User: A lone tryptophan sits on a strand beside a largely helical, hydrophobic site on GrpE from an Acidimicrobiia bacterium. How does this 66-residue minibinder meet it?

Target: MNEEPLADLADEDQAVEEVAGEQAADEQLQEAGDPQAAGDPQETGDPQEPAPSMDELVAQRDGYLNDLQRVTAEFANYRRKAAERQQETVAMAAADIVEKVLPVLDACDAAVAQGAEDVIPIRDSLFGALEKEGLAKLDDPGATFDPTCHEAVAHEPGEGEAVIAEVLRAGYVWNSRVLRPAMVKVRG

Starting binder: SKKRVIAEILREAIELIIDIYDILRRRGDDDDDDGDDDDDYYDFAREIIEILLEIQEALIAILAKS

In silico complex, binder last:
Amino acid sequence: MNEEPLADLADEDQAVEEVAGEQAADEQLQEAGDPQAAGDPQETGDPQEPAPSMDELVAQRDGYLNDLQRVTAEFANYRRKAAERQQETVAMAAADIVEKVLPVLDACDAAVAQGAEDVIPIRDSLFGALEKEGLAKLDDPGATFDPTCHEAVAHEPGEGEAVIAEVLRAGYVWNSRVLRPAMVKVRG
Amino acid sequence: SKKRVIAEILREAIELIIDIYDILRRRGDDDDDDGDDDDDYYDFAREIIEILLEIQEALIAILAKS
């Protein structure tokens, strides 16, 4: 996979990996990995409070980054073999990962629907990277209803053939496999 | 609120990184599955994690500025 999506994210922090220089700077308090540093007010913070929620998420990310780097090193020695082979078989094997990405895309859609327009380029970057590898979004109001990739959960009266009146939740197709049907309102 | 929905995206992304990490650990424990297919799969999973990390940085920046 290429890194084209980075460019859209104001990739000032490419060397980010776990260094996330800016993010690490924001939590300079993390320099010690000191559990008592987290004993500040945020320890009792309500998720409703913006600051405590963000601090907890950042701390959790840092732990996962450390684990990821260790696993990556183990695989480096394993991965000396070349890599082009059967991309379709690999794409099908990757479907379990792609299915787990869908909730992130859904959360982005929900945020945009609530007016968080700064999320748009972020969502587009994630979707674009997956689209390059074979992801397609099922979100087409006006299209003909197709039960192989749409799930009708509501209906309104109309004339003619059944069409999608509204997409209530986007569906997704991964390399010709329907990962999740779109939940739609049908007219007709 | 907007901050709450952006924080939800961040939480989902972190949970996804954990899930992918667990998948990679289980496959690493099996070692030598098939070889070739595993290398491409690991490369794909790693690229997804790198994108998620970039997304987390961007989301944190949005939350910090609002």

Expert: Binder F44, on the second helix, rests against that tryptophan, target W174, and the first helix runs past target V104 and A107. All structures and binding outcomes here are computed, not measured. Each candidate is compared with the reference, the best design so far.

User: In which direction does I20F+D40E push predicted binding?

Expert: Upward, so this becomes the reference. Binder I20 touches target I97, while the larger F20 also reaches K100 and V101. Binder position 40 stays against target V90. The binder shifts and gives up contacts with target V104, and neither replacement can be credited alone.

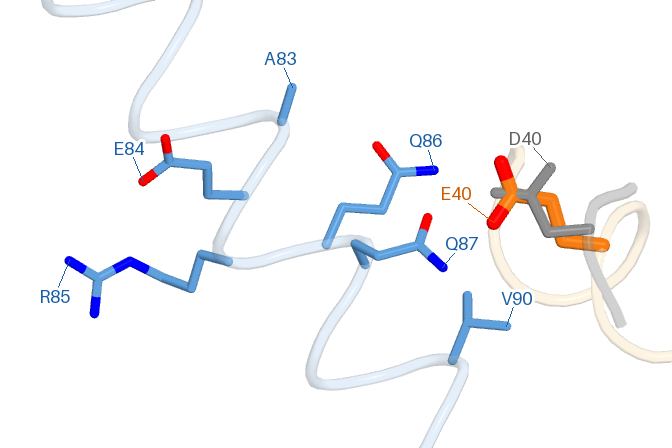
D40E near target Q86 and V90, with the old side chain gray, the new one orange and target residues blue. Throughout, dashed lines are the polar contacts of just the one model drawn; a bond that most other predictions lack is treated as absent in the text.

User: Would I9A+E47D be a gain or a loss?

Expert: A predicted loss. Binder I9 fits against target A107, C108 and V119, but alanine reaches only A107. D47 withdraws from the like-charged target E133, which should be harmless, so the lost hydrophobic packing is the likelier cause.

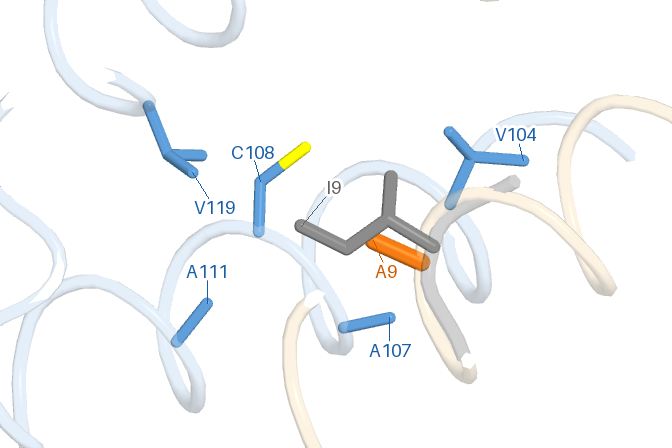
I9A beside target A107, C108 and V119.

User: Does I9E+L16M+F44S+I62L give better affinity than the reference?

Expert: No, far poorer predicted affinity, with no reliable placement on the target. It puts a charge at the binder's hydrophobic position 9 and removes the ring lying against target I97, V98 and W174. Either could be costly, and the milder replacements facing target K100 and D118 may contribute.

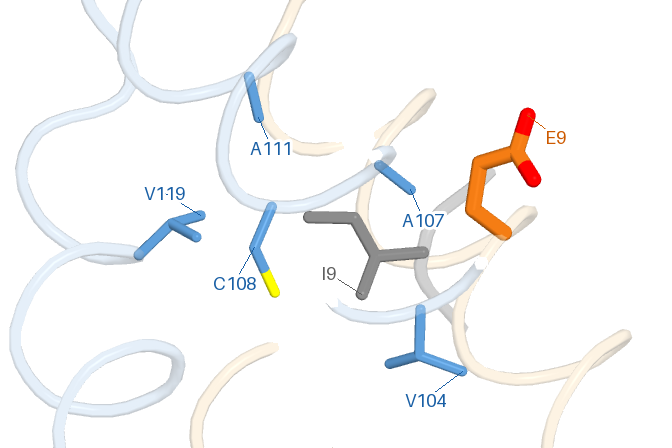
I9E laid onto the earlier pose, near target A107, C108 and V119.

User: Which way does D37A+Y41F move binding?

Expert: Downward, in the prediction. Binder D37 loses its hydrogen bond to target Q86. Binder Y41 lies along target A93, A94 and I97 and hydrogen-bonds to D96, whereas phenylalanine, lacking the hydroxyl, keeps only I97.

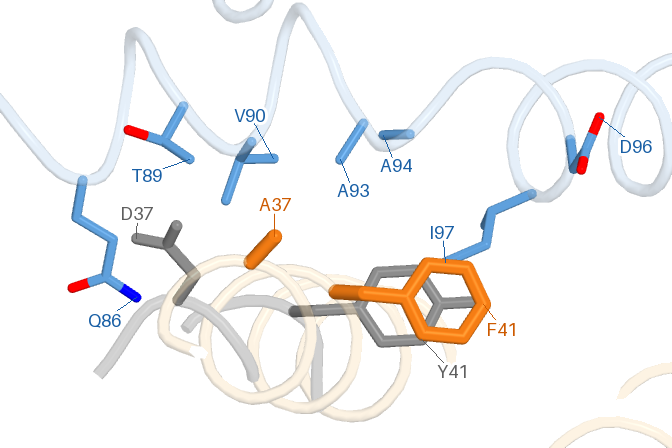
Y41F and D37A near target Q86, V90, D96 and I97.

User: Is D37A+A58R a gain or a loss?

Expert: A predicted gain, and the new reference. Binder A37 only grazes target Q86 and V90, while R58 meets target I122 as the alanine does. These contacts don't explain the gain, but D37A is evidently tolerable here, which casts suspicion on Y41F in the previous candidate.

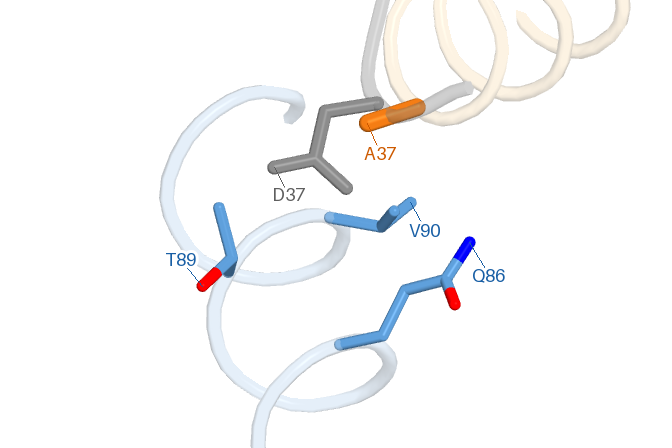
D37A near target Q86 and V90.

User: Does I9L+A13R+I62V improve affinity?

Expert: No, predicted affinity is much poorer, and the binding geometry is uncertain. Binder A13 sits just off target V104, where arginine may crowd a nonpolar surface. The other replacements reshape side chains facing target C108 and D118, so the cause stays open.

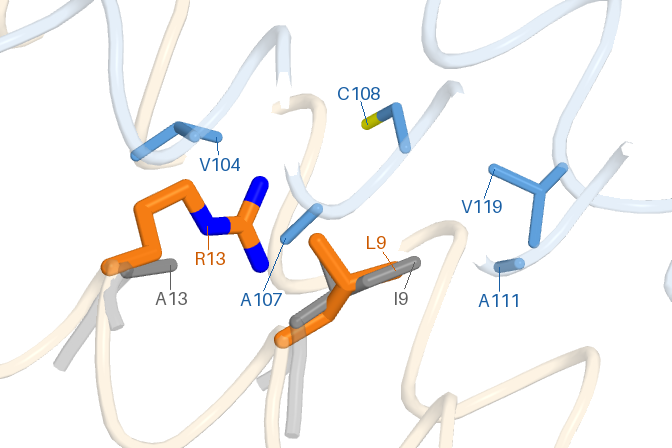
I9L and A13R near target V104, C108 and V119.

User: Where does E12D+Y41M+I62R send binding?

Expert: Sharply downward in the model, again without a dependable pose. Methionine cannot supply the ring or hydroxyl that binder Y41 offers target I97 and D96. The shorter acid near target V104 and the arginine near D118 could also be responsible.

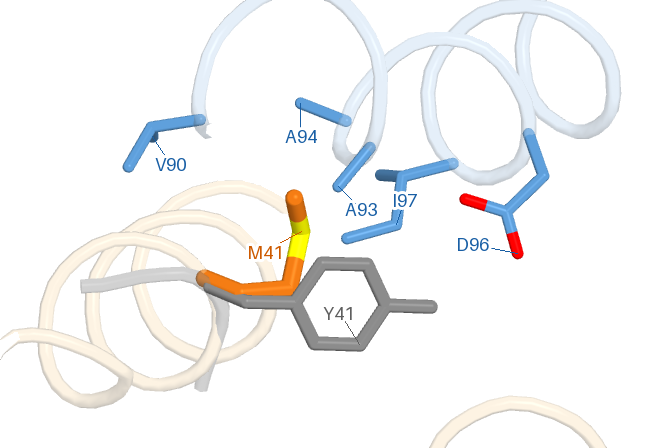
Y41M laid onto the earlier pose, near target A93, D96 and I97.

User: Would D33P be a gain or a loss?

Expert: Neither one, by prediction, so the reference stands. This position lies in the binder's loop, where neither residue makes lasting contact with the target.

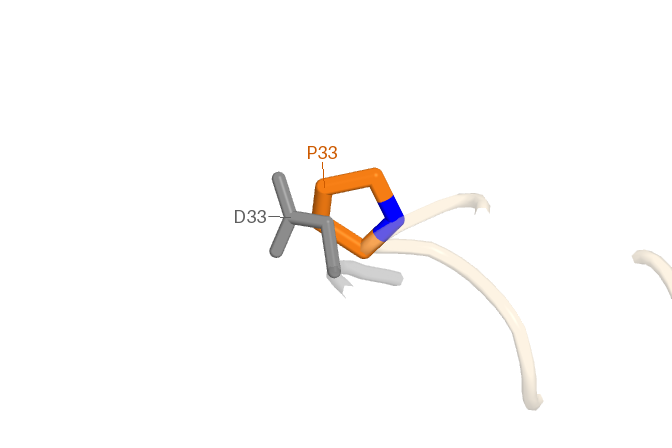
D33P, with no target residue close enough to draw.

User: Does E47F give better affinity?

Expert: Yes, better predicted affinity, and it is carried forward. Binder E47 holds a negative charge near target E133, while phenylalanine lies against that side chain. Exchanging repulsion for packing probably explains the gain. The binder also resettles, bringing its I48 onto target I97 and its Y41 off A94.

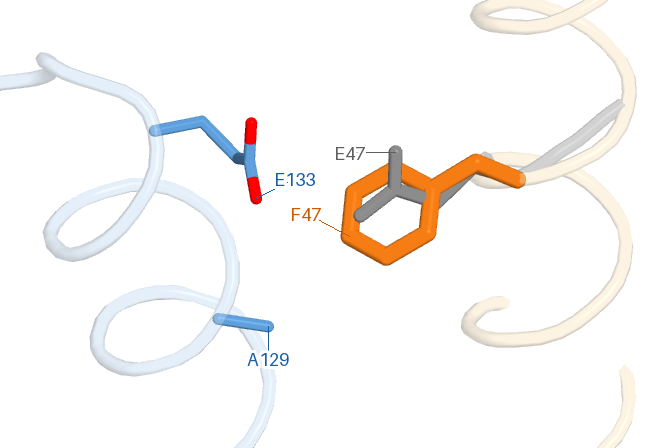
E47F near target A129 and E133, with the old binder laid onto the new pose.

User: In which direction does R11E+L16V+D22E push binding?

Expert: Upward, as modelled, giving a new reference. Binder V16 merely brushes target K100 and V101, which leucine contacts firmly, and positions 11 and 22 stay clear of the target. The binder moves, with its K2 forming a salt bridge to target D118 and its E12 settling on P103 and V104. That repositioning may be the benefit.

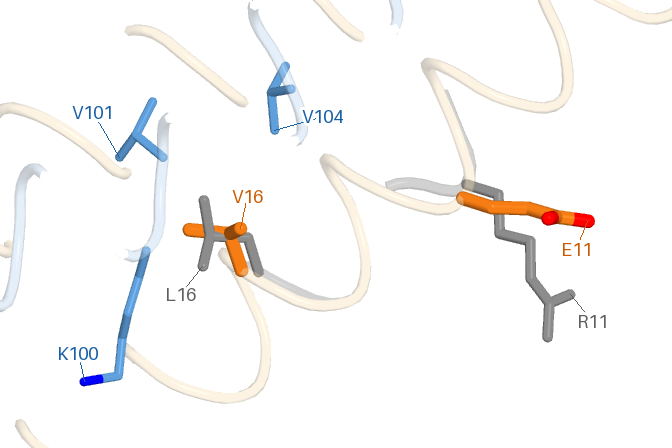
L16V and R11E, with target K100, V101 and V104.

User: Is E12V+A13Y+D36L+E40Y a gain or a loss?

Expert: A predicted loss. Binder V12 adds target A107 and Y40 adds A94, while positions 13 and 36 remain marginal. Binder I6 leaves target V119, but the contacts offer no clear explanation.

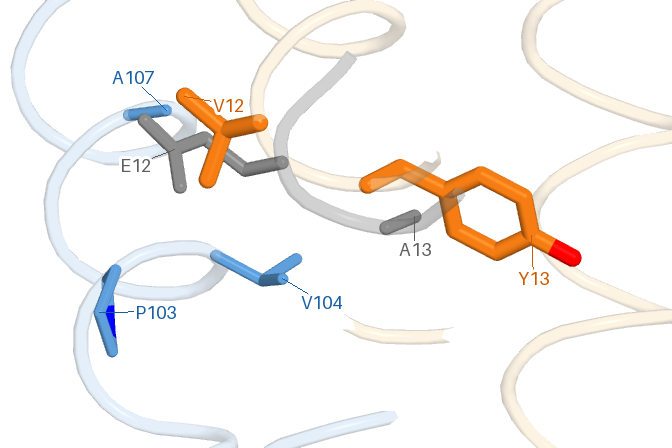
E12V and A13Y near target P103, V104 and A107.

User: Does I6F+V16A+Y41A beat the reference on affinity?

Expert: No, predicted affinity is poorer. Binder F6 reaches beyond target V119 to V104, A107, C108 and I122, but the binder shifts and its K2 loses the salt bridge. A16 hardly meets the target, and A41 gives up the tyrosine's packing and its bond to target D96. Those losses plausibly outweigh the new ring.

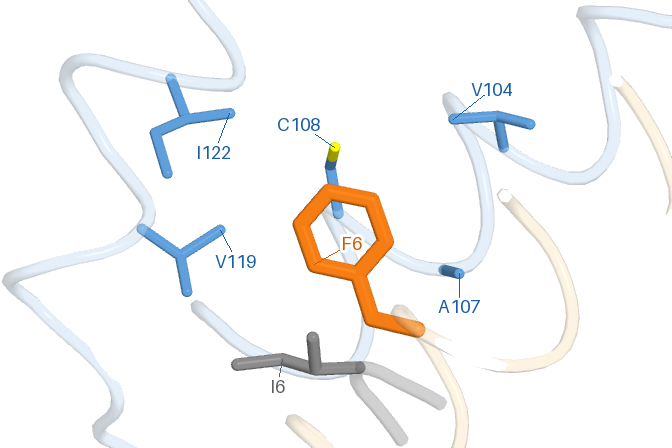
I6F near target C108, V119 and I122, with the old binder laid onto the new pose.

User: Which way does E8P+E12Y+E40T+I55F move binding?

Expert: Nowhere; predicted binding stays about level, and the reference is kept. Binder Y12 adds target A107, and F55 adds V104 and C108. However, T40 loosens from target V90, and P8 loses a faint contact with A107 and may strain its helix. The effects could be cancelling.

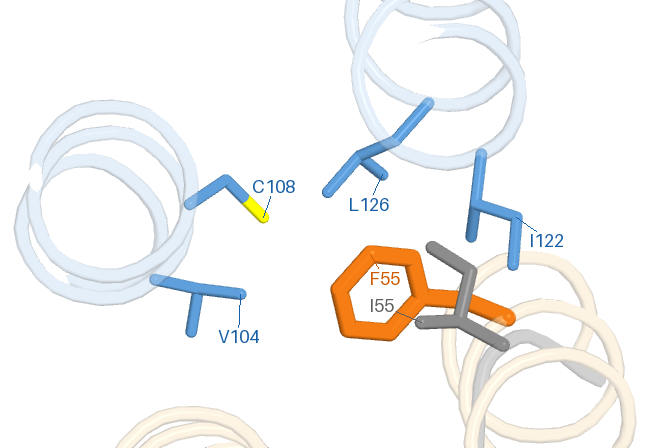
I55F among target V104, C108, I122 and L126.

User: Would I9V+E12D+R58E+I62R be a gain or a loss?

Expert: A large predicted loss. The shorter binder V9 misses target V119, and D12 trades P103 and V104 for A107. E58 still meets target I122. R62 forms a salt bridge with target D118, but binder K2 loses its own. Weaker packing along the first helix is one plausible cause.

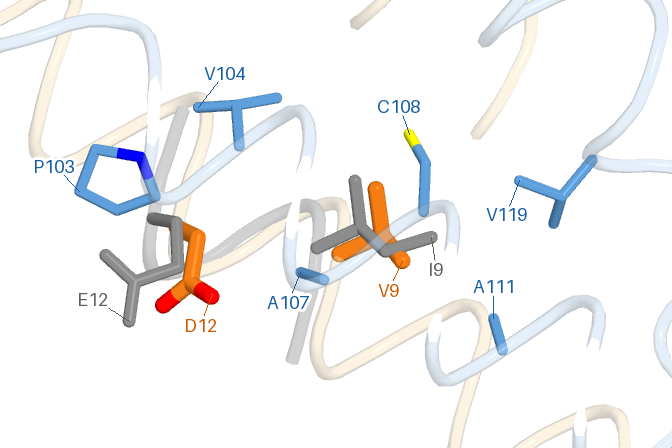
I9V and E12D near target P103, V104, A107 and V119.

User: Does K65R improve affinity?

Expert: No, predicted affinity is about equal, so it is not kept. Both residues are positive, and neither holds onto the target from the binder's tail.

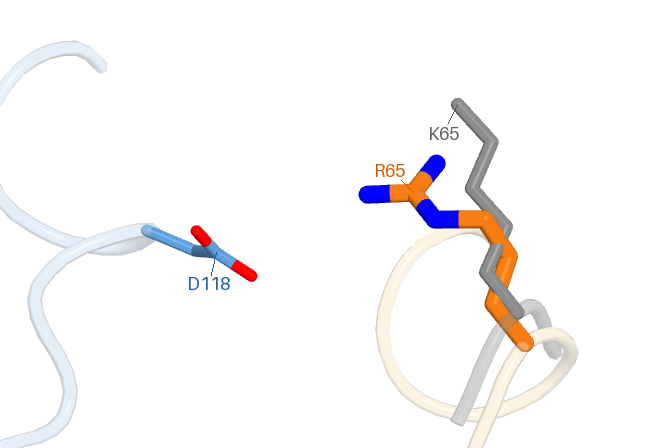
K65R, with target D118.

User: In which direction does E12Y+F20V+I55V+S66A push binding?

Expert: Upward, by prediction, making it the reference. Binder Y12 spans target P103, V104 and A107. V20 only skims target I97 and K100, V55 keeps I122 but loses L126, and A66 stays off the target. Meanwhile binder V16 gains target K100 and I48 gains I97. Smaller side chains may let the helices seat better, since E12Y also appears in a candidate with no predicted gain.

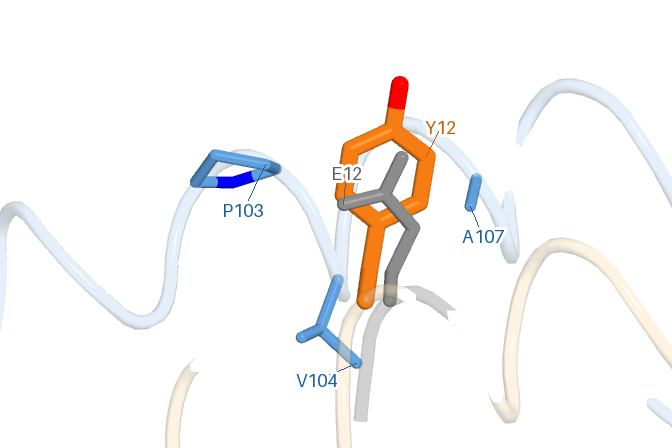
E12Y against target P103, V104 and A107.

User: Which design is best overall?

Expert: That last candidate, which has a confidently modelled interface and is predicted to bind far better than the start.

Final binder: SKKRVIAEILEYAIEVIIDVYEILRRRGDDDDDDGDADDEYYDFARFIIEILLEVQERLIAILAKA

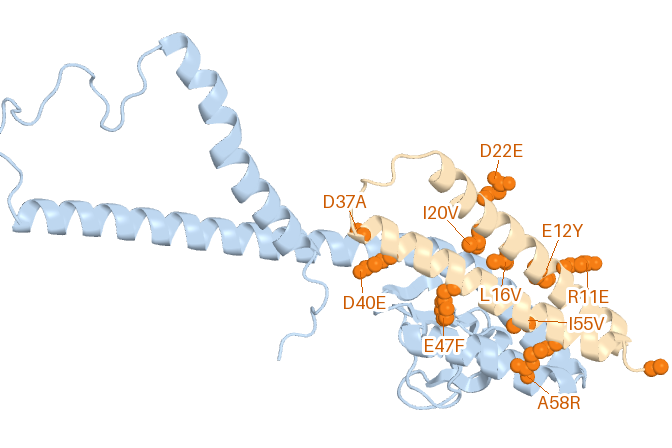
The final complex, target pale blue and binder pale orange, with side chains that differ from the start as orange spheres.

User: What does this target want from a binder?

Expert: The predictions favor a mostly hydrophobic face across both helices. On the first, binder I9 covers target A107, C108 and V119, with Y12 over P103 and V104. On the second, binder Y41 lies along target A93, A94 and I97, F44 against V98 and W174, and F47 against A129 and E133. Aliphatic binder residues at 48, 51, 52, 55 and 59 continue the strip over target V101, L126 and I122, and I62 meets D118.

The clearest lesson, from a single replacement, is that phenylalanine is favored over glutamate opposite target E133. The predictions also argue against replacing binder I9, Y41 or I62, or putting aspartate at 12, though those changes always come with others. Bulk alone is no guide: valine suffices at binder positions 16, 20 and 55, and several candidates add contacts without a predicted gain.